# Mutating a minibinder against hydroxymethylpyrimidine kinase

The target is hydroxymethylpyrimidine kinase from Fibrobacteraceae.

Target sequence: MNFALTIAGFDGSAGAGILADVKTMAHFGVFCESVCTALTQQNEDEFVAPGWVIWERIEAQLETLFAKRQFKFVKIGLVEKAKVLQRIVEFVREKSPDAYIVWDPIASASAGFHFMRSAERDEFMPVMKQIDLVTPNLDEFGFLGFEQAASRGKFEFGKDFALLLKGGHSTDDEAVDTLWDRDGKQYKFTSPRIPGNGKHGTGCHLSSAILANLALGHTLPESCQIAKNYLTELLQSGEGRLAKDF

Starting binder sequence: MTVTPEGRAELDVDGYELYATRQGDRVHAFVIRTGPVAEVIPHVVFEVGDQRLYVRDRLPKELPERIRRELARAVREANRAFAAQVRAARR

Predicted structure:
């Protein structure tokens, strides 16, 4: 059995974070274990506090799990700062050098809480170069400065790591995501825009579904398309801002 | 058309890349329209069963007829490759 690992925040509403990641992986038949980076206080409409877990407690969780098995598929979600991301990536690379690592950068909660600070922007790029796939939305894409880094020769689209931009060219009728894969190709994924106010945690569901399908042996463009189909079903499900992801 | 060691059927035709692979009781079919920004067509899944694998009318109708026909062929090749892998594993 291949084991996946999510390293992310705990969301008690189960709409995002570790619980959404594990449920999504289970939907695709992938066994997913977890490490908690934050004990957040939130529901689908309100974010009260991040509840950051200190590095020593994150490390202890990682050590205990990796003592039993290796993880070839690792998702990293909410982290406090670039130094924590760096330490997580270094740990994973030491224990599982060939792991496929996805980072879902989370700059803010859907309820308006901001996690990332602009003073740390330049610290993220060296860490991202040790990651296989980064999946920002449009705001996170801008915050992390990919276009600026590319113009300065510090980052190359389609070469340094795979990058999936969620949104950015959407219209009234269509939602469009763009992938720069390390094969030098650029892909777009178009789906119908689903009416309504959206669902809490859709970014977590998308990135987890991508990693699950990579674990199942699909290519990255294929995994992105399978995940988009799954997300479309979720957006049409459930009650209010909680998707039926069970 | 080529079939990888993993049993994935692959074909390039008329500006489209076609892929099919079987996992368990499902065949996943993918179509990518090539270009400077390749467009990935919505994913198609066929349940493995006598008639579901061979019904071309279940393929996206907006695709050109030749592409629909070649994708149906790739789906059958992926299923055939899976059956061969099952026989080899039982030896």
């Amino acid at each position: 059995m291949n084991f996946a690992l999510t390293i992310a925040g705990f969301d008690g509403s189960a709409g995002a974070g570790i619980l959404a990641d594990v449920k999504t992986m289970a939907h695709f038949g992938v066994f997913c274990e977890s490490v908690c980076t934050a004990l957040t206080q939130q529901n689908e409409d309100e974010f009260v506090a991040p509840g950051w877990v200190i590095w020593e407690r994150i490390e202890a969780q990682l050590e205990t799990l990796f003592a039993k098995r290796q993880f070839k598929f690792v998702k990293i979600g909410l982290v406090e700062k670039a130094k924590v991301l760096q330490r997580i990536v270094e740990f994973v690379r030491e224990k599982s050098p060939d792991a496929y690592i996805v980072w879902d950068p989370i700059a803010s909660a859907s309820a308006g809480f901001h996690f990332m600070r602009s003073a740390e922007r330049d610290e993220f790029m060296p860490v991202m170069k040790q990651i296989d796939l980064v999946t920002p939305n449009l705001d996170e894409f801008g915050f992390l400065g990919f276009e600026q880094a590319a113009s300065r020769g510090k980052f190359e689209f389609g070469k340094d790591f795979a990058l999936l931009l969620k949104g950015g060219h959407s219209t009234d009728d269509e939602a469009v995501d763009t992938l720069w894969d390390r094969d030098g190709k650029q892909y777009k994924f178009t789906s119908p825009r689903i009416p309504g106010n959206g669902k809490h945690g859709t970014g977590c569901h998308l990135s987890s579904a991508i990693l699950a399908n990579l674990a199942l042996g699909h290519t990255l463009p294929e995994s992105c398309q399978i995940a988009k189909n799954y997300l479309t079903e979720l957006l049409q499900s459930g009650e209010g801002r909680l998707a039926k992801d069970f | 058309m080529t079939v990888t060691p993993e049993g994935r059927a692959e074909l390039d035709v008329d500006g489209y890349e076609l892929y099919a692979t079987r996992q368990g009781d499902r065949v996943h079919a993918f179509v990518i329209r090539t270009g400077p920004v390749a467009e990935v067509i919505p994913h198609v899944v066929f349940e493995v069963g006598d008639q579901r694998l061979y019904v071309r009318d279940r393929l996206p109708k907006e695709l050109p007829e030749r592409i629909r026909r070649e994708l149906a062929r790739a789906v059958r090749e992926a299923n055939r490759a899976f059956a061969a892998q099952v026989r080899a594993a039982r030896r």

Every structure and binding outcome below is computed, and none has been measured.

## 1. I41->L

The I41->L variant's predicted affinity for the target increases over that of the starting binder. Position 41 lies in a binder loop, where isoleucine and leucine alike only graze target Q225.

The differences appear elsewhere. Binder H28, F30 and H43 gain packing against target helix residues I226, Q225 and N229, respectively. Binder Q23 and F30 stop packing against target H218, and Q23 loses its hydrogen bond to the backbone of target L216. Leucine may therefore act indirectly, by changing how the binder sits. This variant becomes the incumbent.

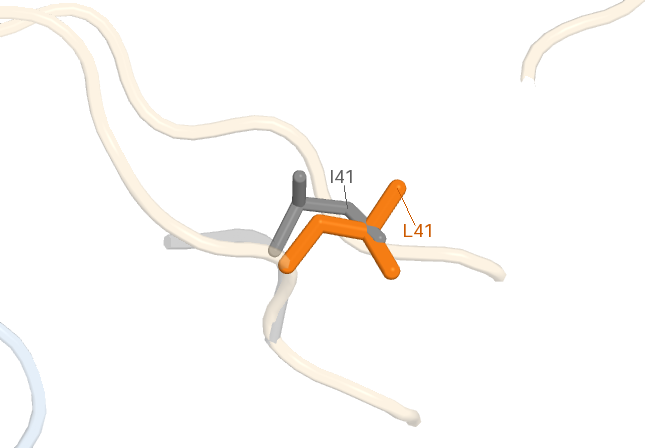
Binder mutation I41->L, with the old side chain gray and the new one orange; target residues are blue in close-ups, though none is near enough to appear here. The close-ups each come from a single predicted structure, whose polar contacts are dashed; only those that persist from model to model count as bonds in the text.

## 2. L41->F

With L41->F, the binder is predicted to hold more loosely than the incumbent. Phenylalanine still just brushes target Q225, while binder H28 loses its contact with target I226. The aromatic ring may fit this loop less well, but the direct contacts do not explain the preference. L41 stays.

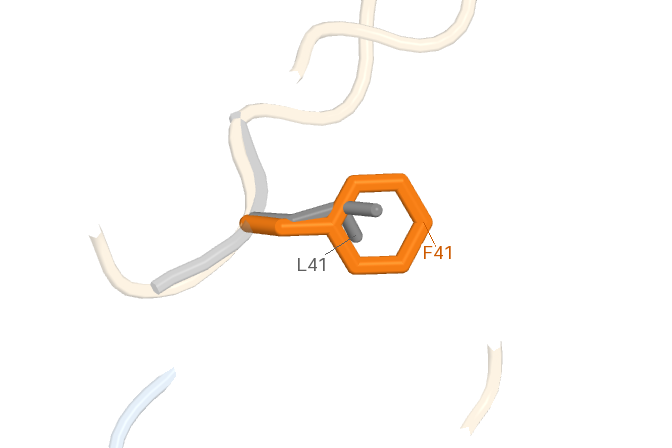
Binder mutation L41->F, with no target residue near enough to draw.

## 3. V37->S and E39->A

I'd call V37->S with E39->A a heavy loser for predicted binding. In the incumbent, binder loop residue V37 rests against target strand residues Q186, Y187 and K188, and E39, on the binder's fourth strand, lies against K188.

The variant has no reliable bound pose, so its contacts are unknown. Both mutations shrink side chains that cover the target strand, a plausible cause, but this pair cannot tell us how much each matters. Neither is kept.

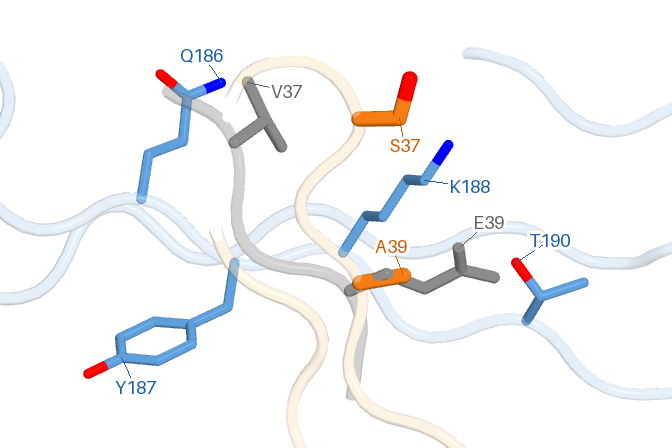
Binder mutations V37->S and E39->A, with target Q186, Y187, K188 and T190.

## 4. R8->S

If the binder undergoes R8->S, its complex with the target is expected to form far less readily. R8, on the binder's first strand, makes a salt bridge with target E222. Serine has neither the charge nor the reach to replace it, and the variant cannot be placed on the target with confidence. The charge pair probably helps anchor the binder. R8 is retained.

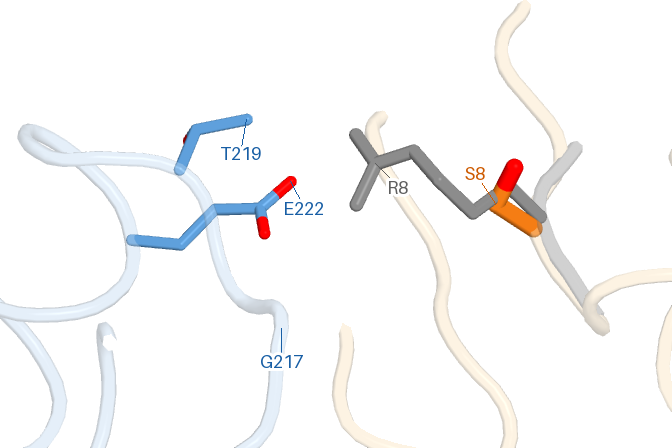
Binder mutation R8->S, with target G217, T219 and E222.

## 5. V37->A

Here is the call for V37->A: predicted binding is sharply down. Valine's branched side chain meets target Q186, Y187 and K188, whereas the alanine variant yields no trustworthy pose.

Because binder E39 is intact this time, trimming position 37 is enough by itself to cause a large predicted loss. The site seems to need more bulk than one methyl group. The incumbent stands.

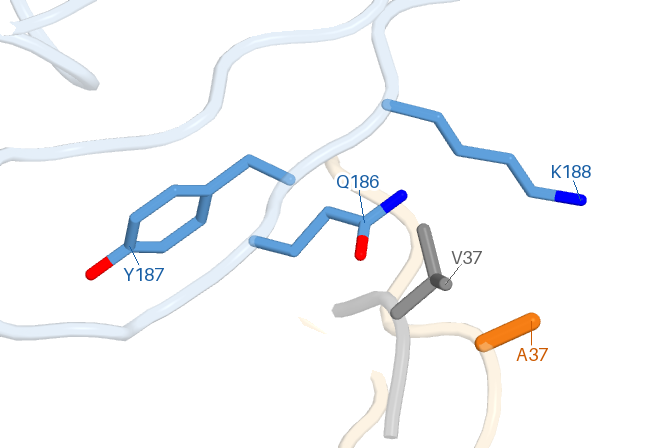
Binder mutation V37->A, with target Q186, Y187 and K188.

## 6. Y19->T

The Y19->T variant's computed affinity for the target increases. On the binder's second strand, tyrosine and threonine both make only glancing contact with target E222, and no other contact changes.

The contacts thus leave the gain unexplained. Threonine generally suits β-strands, so an effect on the binder's own sheet is one possibility. T19 joins L41 in the incumbent.

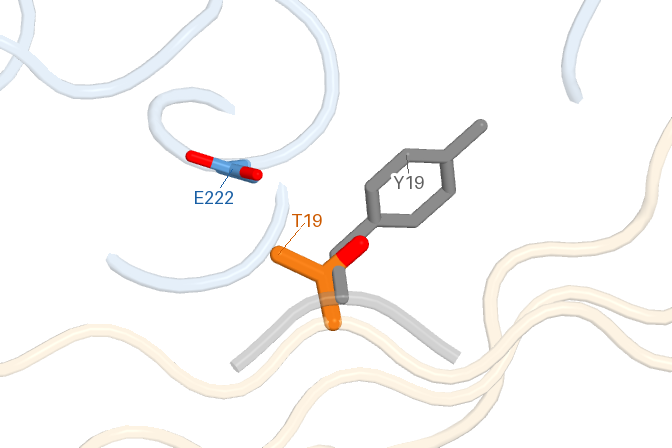
Binder mutation Y19->T, with target E222.

## 7. H28->Y and F30->I

With H28->Y and F30->I together, the binder is modelled as far looser than the incumbent. Both sit on its third strand, where H28 lies against target H218 and I226, and F30 covers target E222, Q225 and I226.

No dependable pose emerges for the variant. Tyrosine may crowd its site, or isoleucine may fail to replace the broad phenyl ring against the helix, but the two effects cannot be separated here. Both mutations are dropped.

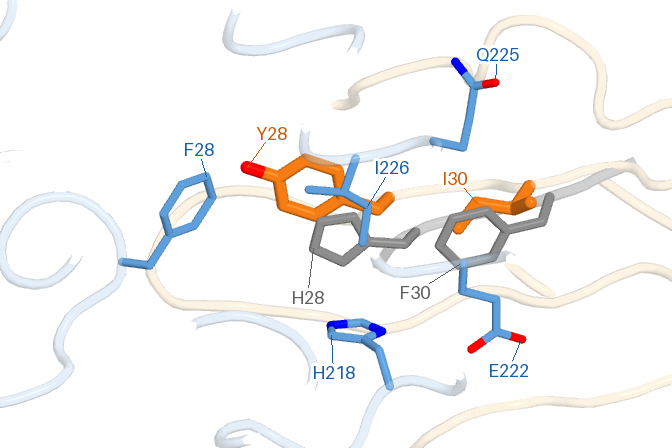
Binder mutations H28->Y and F30->I, with target residues including H218, E222, Q225 and I226.

## 8. T21->V and A38->Q

I'd call T21->V with A38->Q a predicted winner for binding the target. On the binder's second strand, T21 only skims target H218 and E222, while the similarly shaped but nonpolar valine settles against H218.

On the fourth strand, A38 forms backbone hydrogen bonds with target Q186 and K188 and touches Y187. Glutamine keeps all of this and extends the packing to target K185 and Q186. Nearby, binder I32 gains contact with target Y187 relative to the incumbent, and binder V37 loses target K188.

Both new side chains add packing, so neither earns sole credit. Both enter the incumbent.

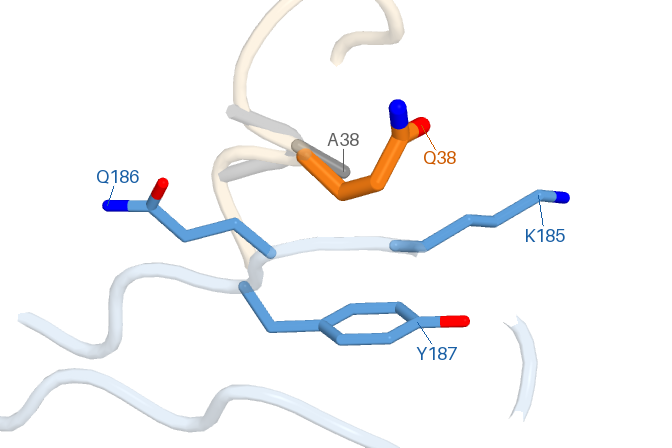
Binder mutation A38->Q, with target K185, Q186 and Y187.

## 9. R8->I

If the binder undergoes R8->I, the complex is predicted to form less readily. The salt bridge to target E222 disappears, and isoleucine finds no lasting contact in its place. The penalty is milder than with serine, yet both a small polar residue and a hydrophobic one fall short, which suggests that arginine's charge and length matter. R8 stays.

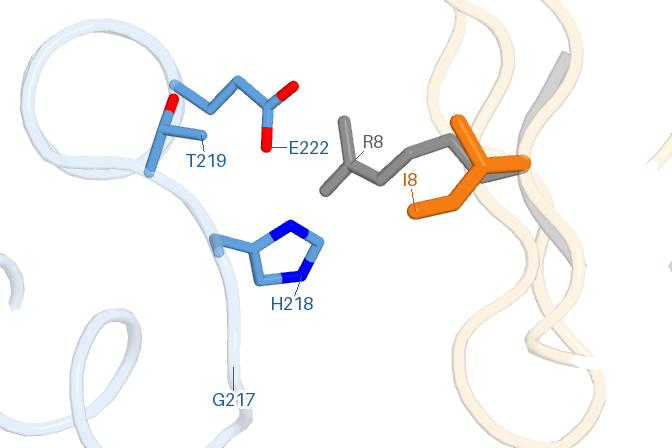
Binder mutation R8->I, with target G217, H218, T219 and E222.

## 10. Q38->V

The call for Q38->V is that modelled binding is down. Valine preserves the backbone hydrogen bonds to target Q186 and K188 and the contact with Y187. It gives up glutamine's packing against K185 and Q186, and binder I32 loses target Y187.

Since the strand pairing survives, the loss probably reflects side-chain reach. This single mutation also supports a contribution from Q38 itself, which is retained.

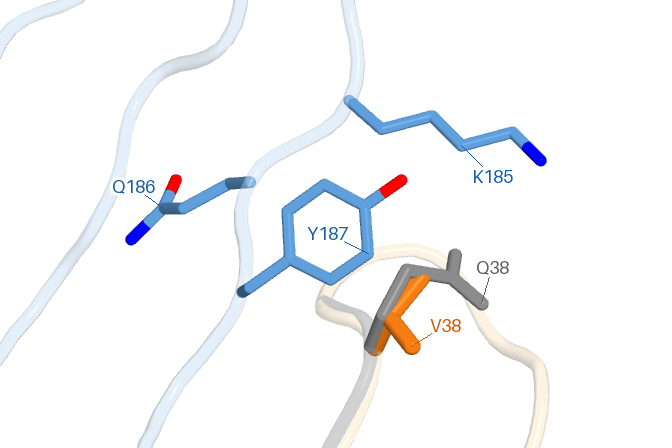
Binder mutation Q38->V, with target K185, Q186 and Y187.

## 11. Q38->S and V40->W

Predicted affinity decreases for the variant carrying Q38->S and V40->W. Serine keeps the backbone pairing and the contact with target Y187 but no longer packs against K185 or Q186. Binder I32 again loses target Y187, while binder V37 regains target K188.

Further along the fourth strand, V40 touches target Y187, F189 and Q225 and pairs with the K188 backbone. Tryptophan keeps these, reaches target P221 and E222, and adds a backbone hydrogen bond with T190.

Extra contacts at one position do not guarantee a better design. The serine may outweigh them, although tryptophan's own effect is unknown. Neither mutation is kept.

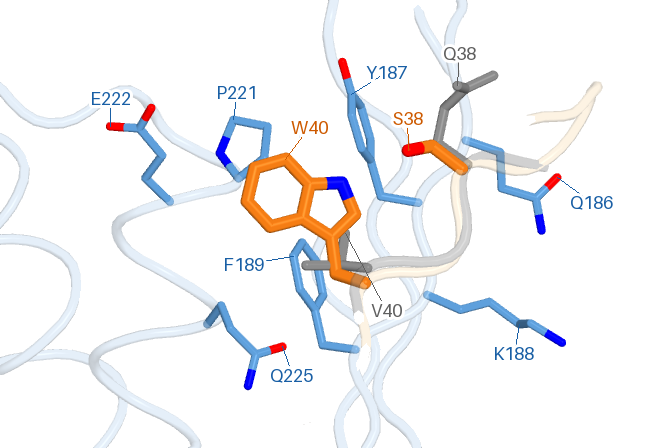
Binder mutations Q38->S and V40->W, with target Q186, Y187, K188, F189, P221, E222 and Q225.

## 12. A83->L

With A83->L, predicted binding is on par with the incumbent. Position 83 lies in the binder's second helix, where neither residue makes a persistent target contact. Binder Q23 loses its hydrogen bond to target H218 at no evident cost, suggesting that this bond contributes little. The incumbent keeps A83.

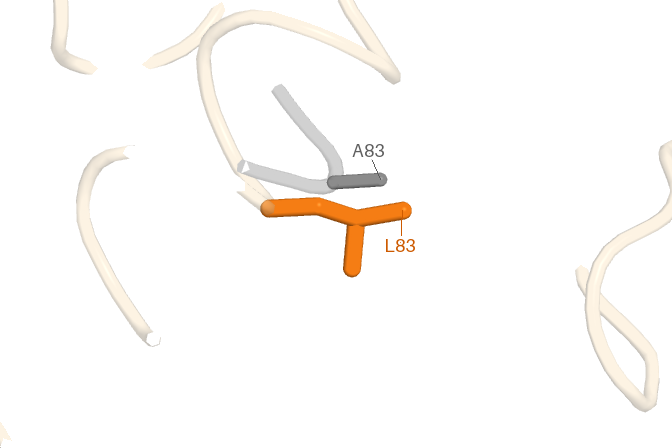
Binder mutation A83->L, with no target residue near enough to draw.

## 13. V37->Y

I'd call V37->Y neutral for predicted binding. In the incumbent, valine rests against target Q186, and tyrosine touches both Q186 and K188. Read alongside the alanine variant, this suggests that the loop needs a minimum of bulk and gains little from more. V37 stays.

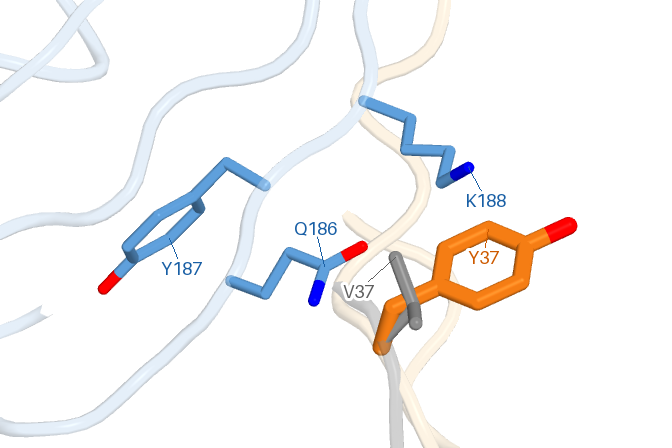
Binder mutation V37->Y, with target Q186, Y187 and K188.

## 14. Q38->D

If the binder undergoes Q38->D, the complex is expected to form less readily. Aspartate holds the backbone pairing and the contact with target Y187 but loses the packing against K185 and Q186. Binder I32 loses target Y187, and binder V37 picks up target K188.

A negative charge might look attractive near target K185, but aspartate forms no salt bridge. Like valine and serine, it is probably too short. Q38 remains.

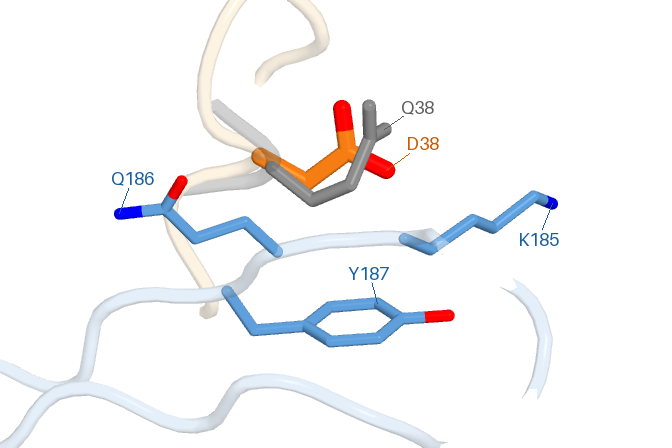
Binder mutation Q38->D, with target K185, Q186 and Y187.

## 15. E39->L

Here is the call for E39->L: computed binding is steeply down. Glutamate lies against target K188, and the leucine variant has no credible bound pose. Leucine offers comparable bulk, so size alone seems insufficient. Glutamate's negative charge may complement the lysine, although the modelled contact is packing rather than a salt bridge. E39 is kept.

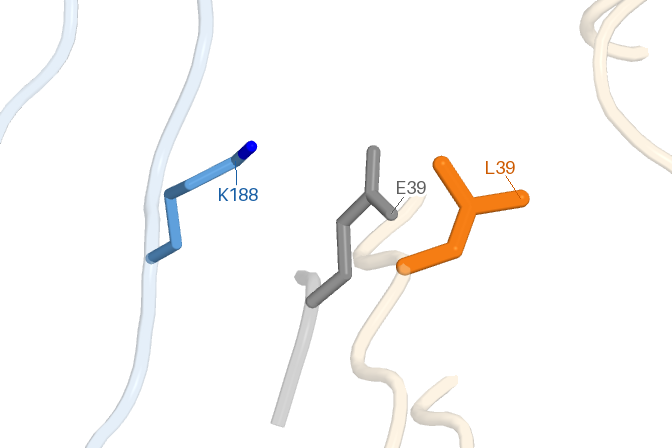
Binder mutation E39->L, with target K188.

## What the target wants from a binder

The best design overall is variant 8, which carries Y19->T, T21->V, A38->Q and I41->L. Its predicted binding is far better than the starting binder's, and its interface is modelled with confidence.

Final binder sequence: MTVTPEGRAELDVDGYELTAVRQGDRVHAFVIRTGPVQEVLPHVVFEVGDQRLYVRDRLPKELPERIRRELARAVREANRAFAAQVRAARR

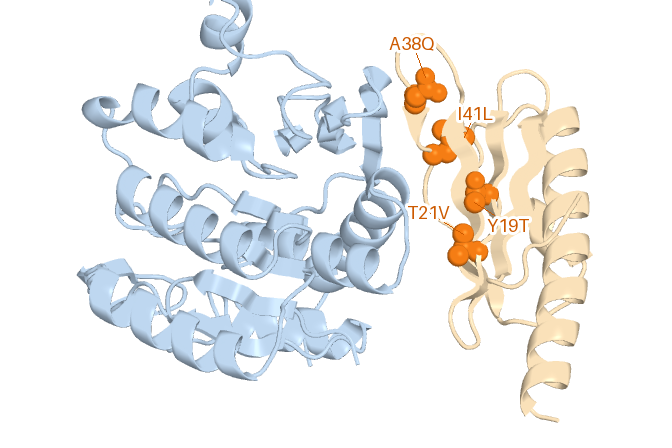
The whole final complex, with the target pale blue, the binder pale orange and the side chains that differ from the start as orange spheres.

The predictions favor a binder strand that pairs, through the backbone of positions 38 and 40, with target Q186 and K188. Along this stretch they prefer at least valine's bulk at 37, glutamine's reach at 38 and glutamate at 39. Binder V40 and I32 supply nonpolar packing around target Y187.

Against the target helix and the loop before it, the predictions favor arginine at binder position 8 to pair with target E222. The best design also keeps H28 and F30, with the phenyl ring over target E222, Q225 and I226, and sets V21 against target H218, though none of these three positions is tested alone. At the margins, leucine at 41 and threonine at 19 are preferred for reasons the direct contacts do not reveal.

The changes to avoid, by these predictions, are removing the charge at 8 or 39, shrinking 37, shortening 38, placing phenylalanine at 41, and combining tyrosine at 28 with isoleucine at 30.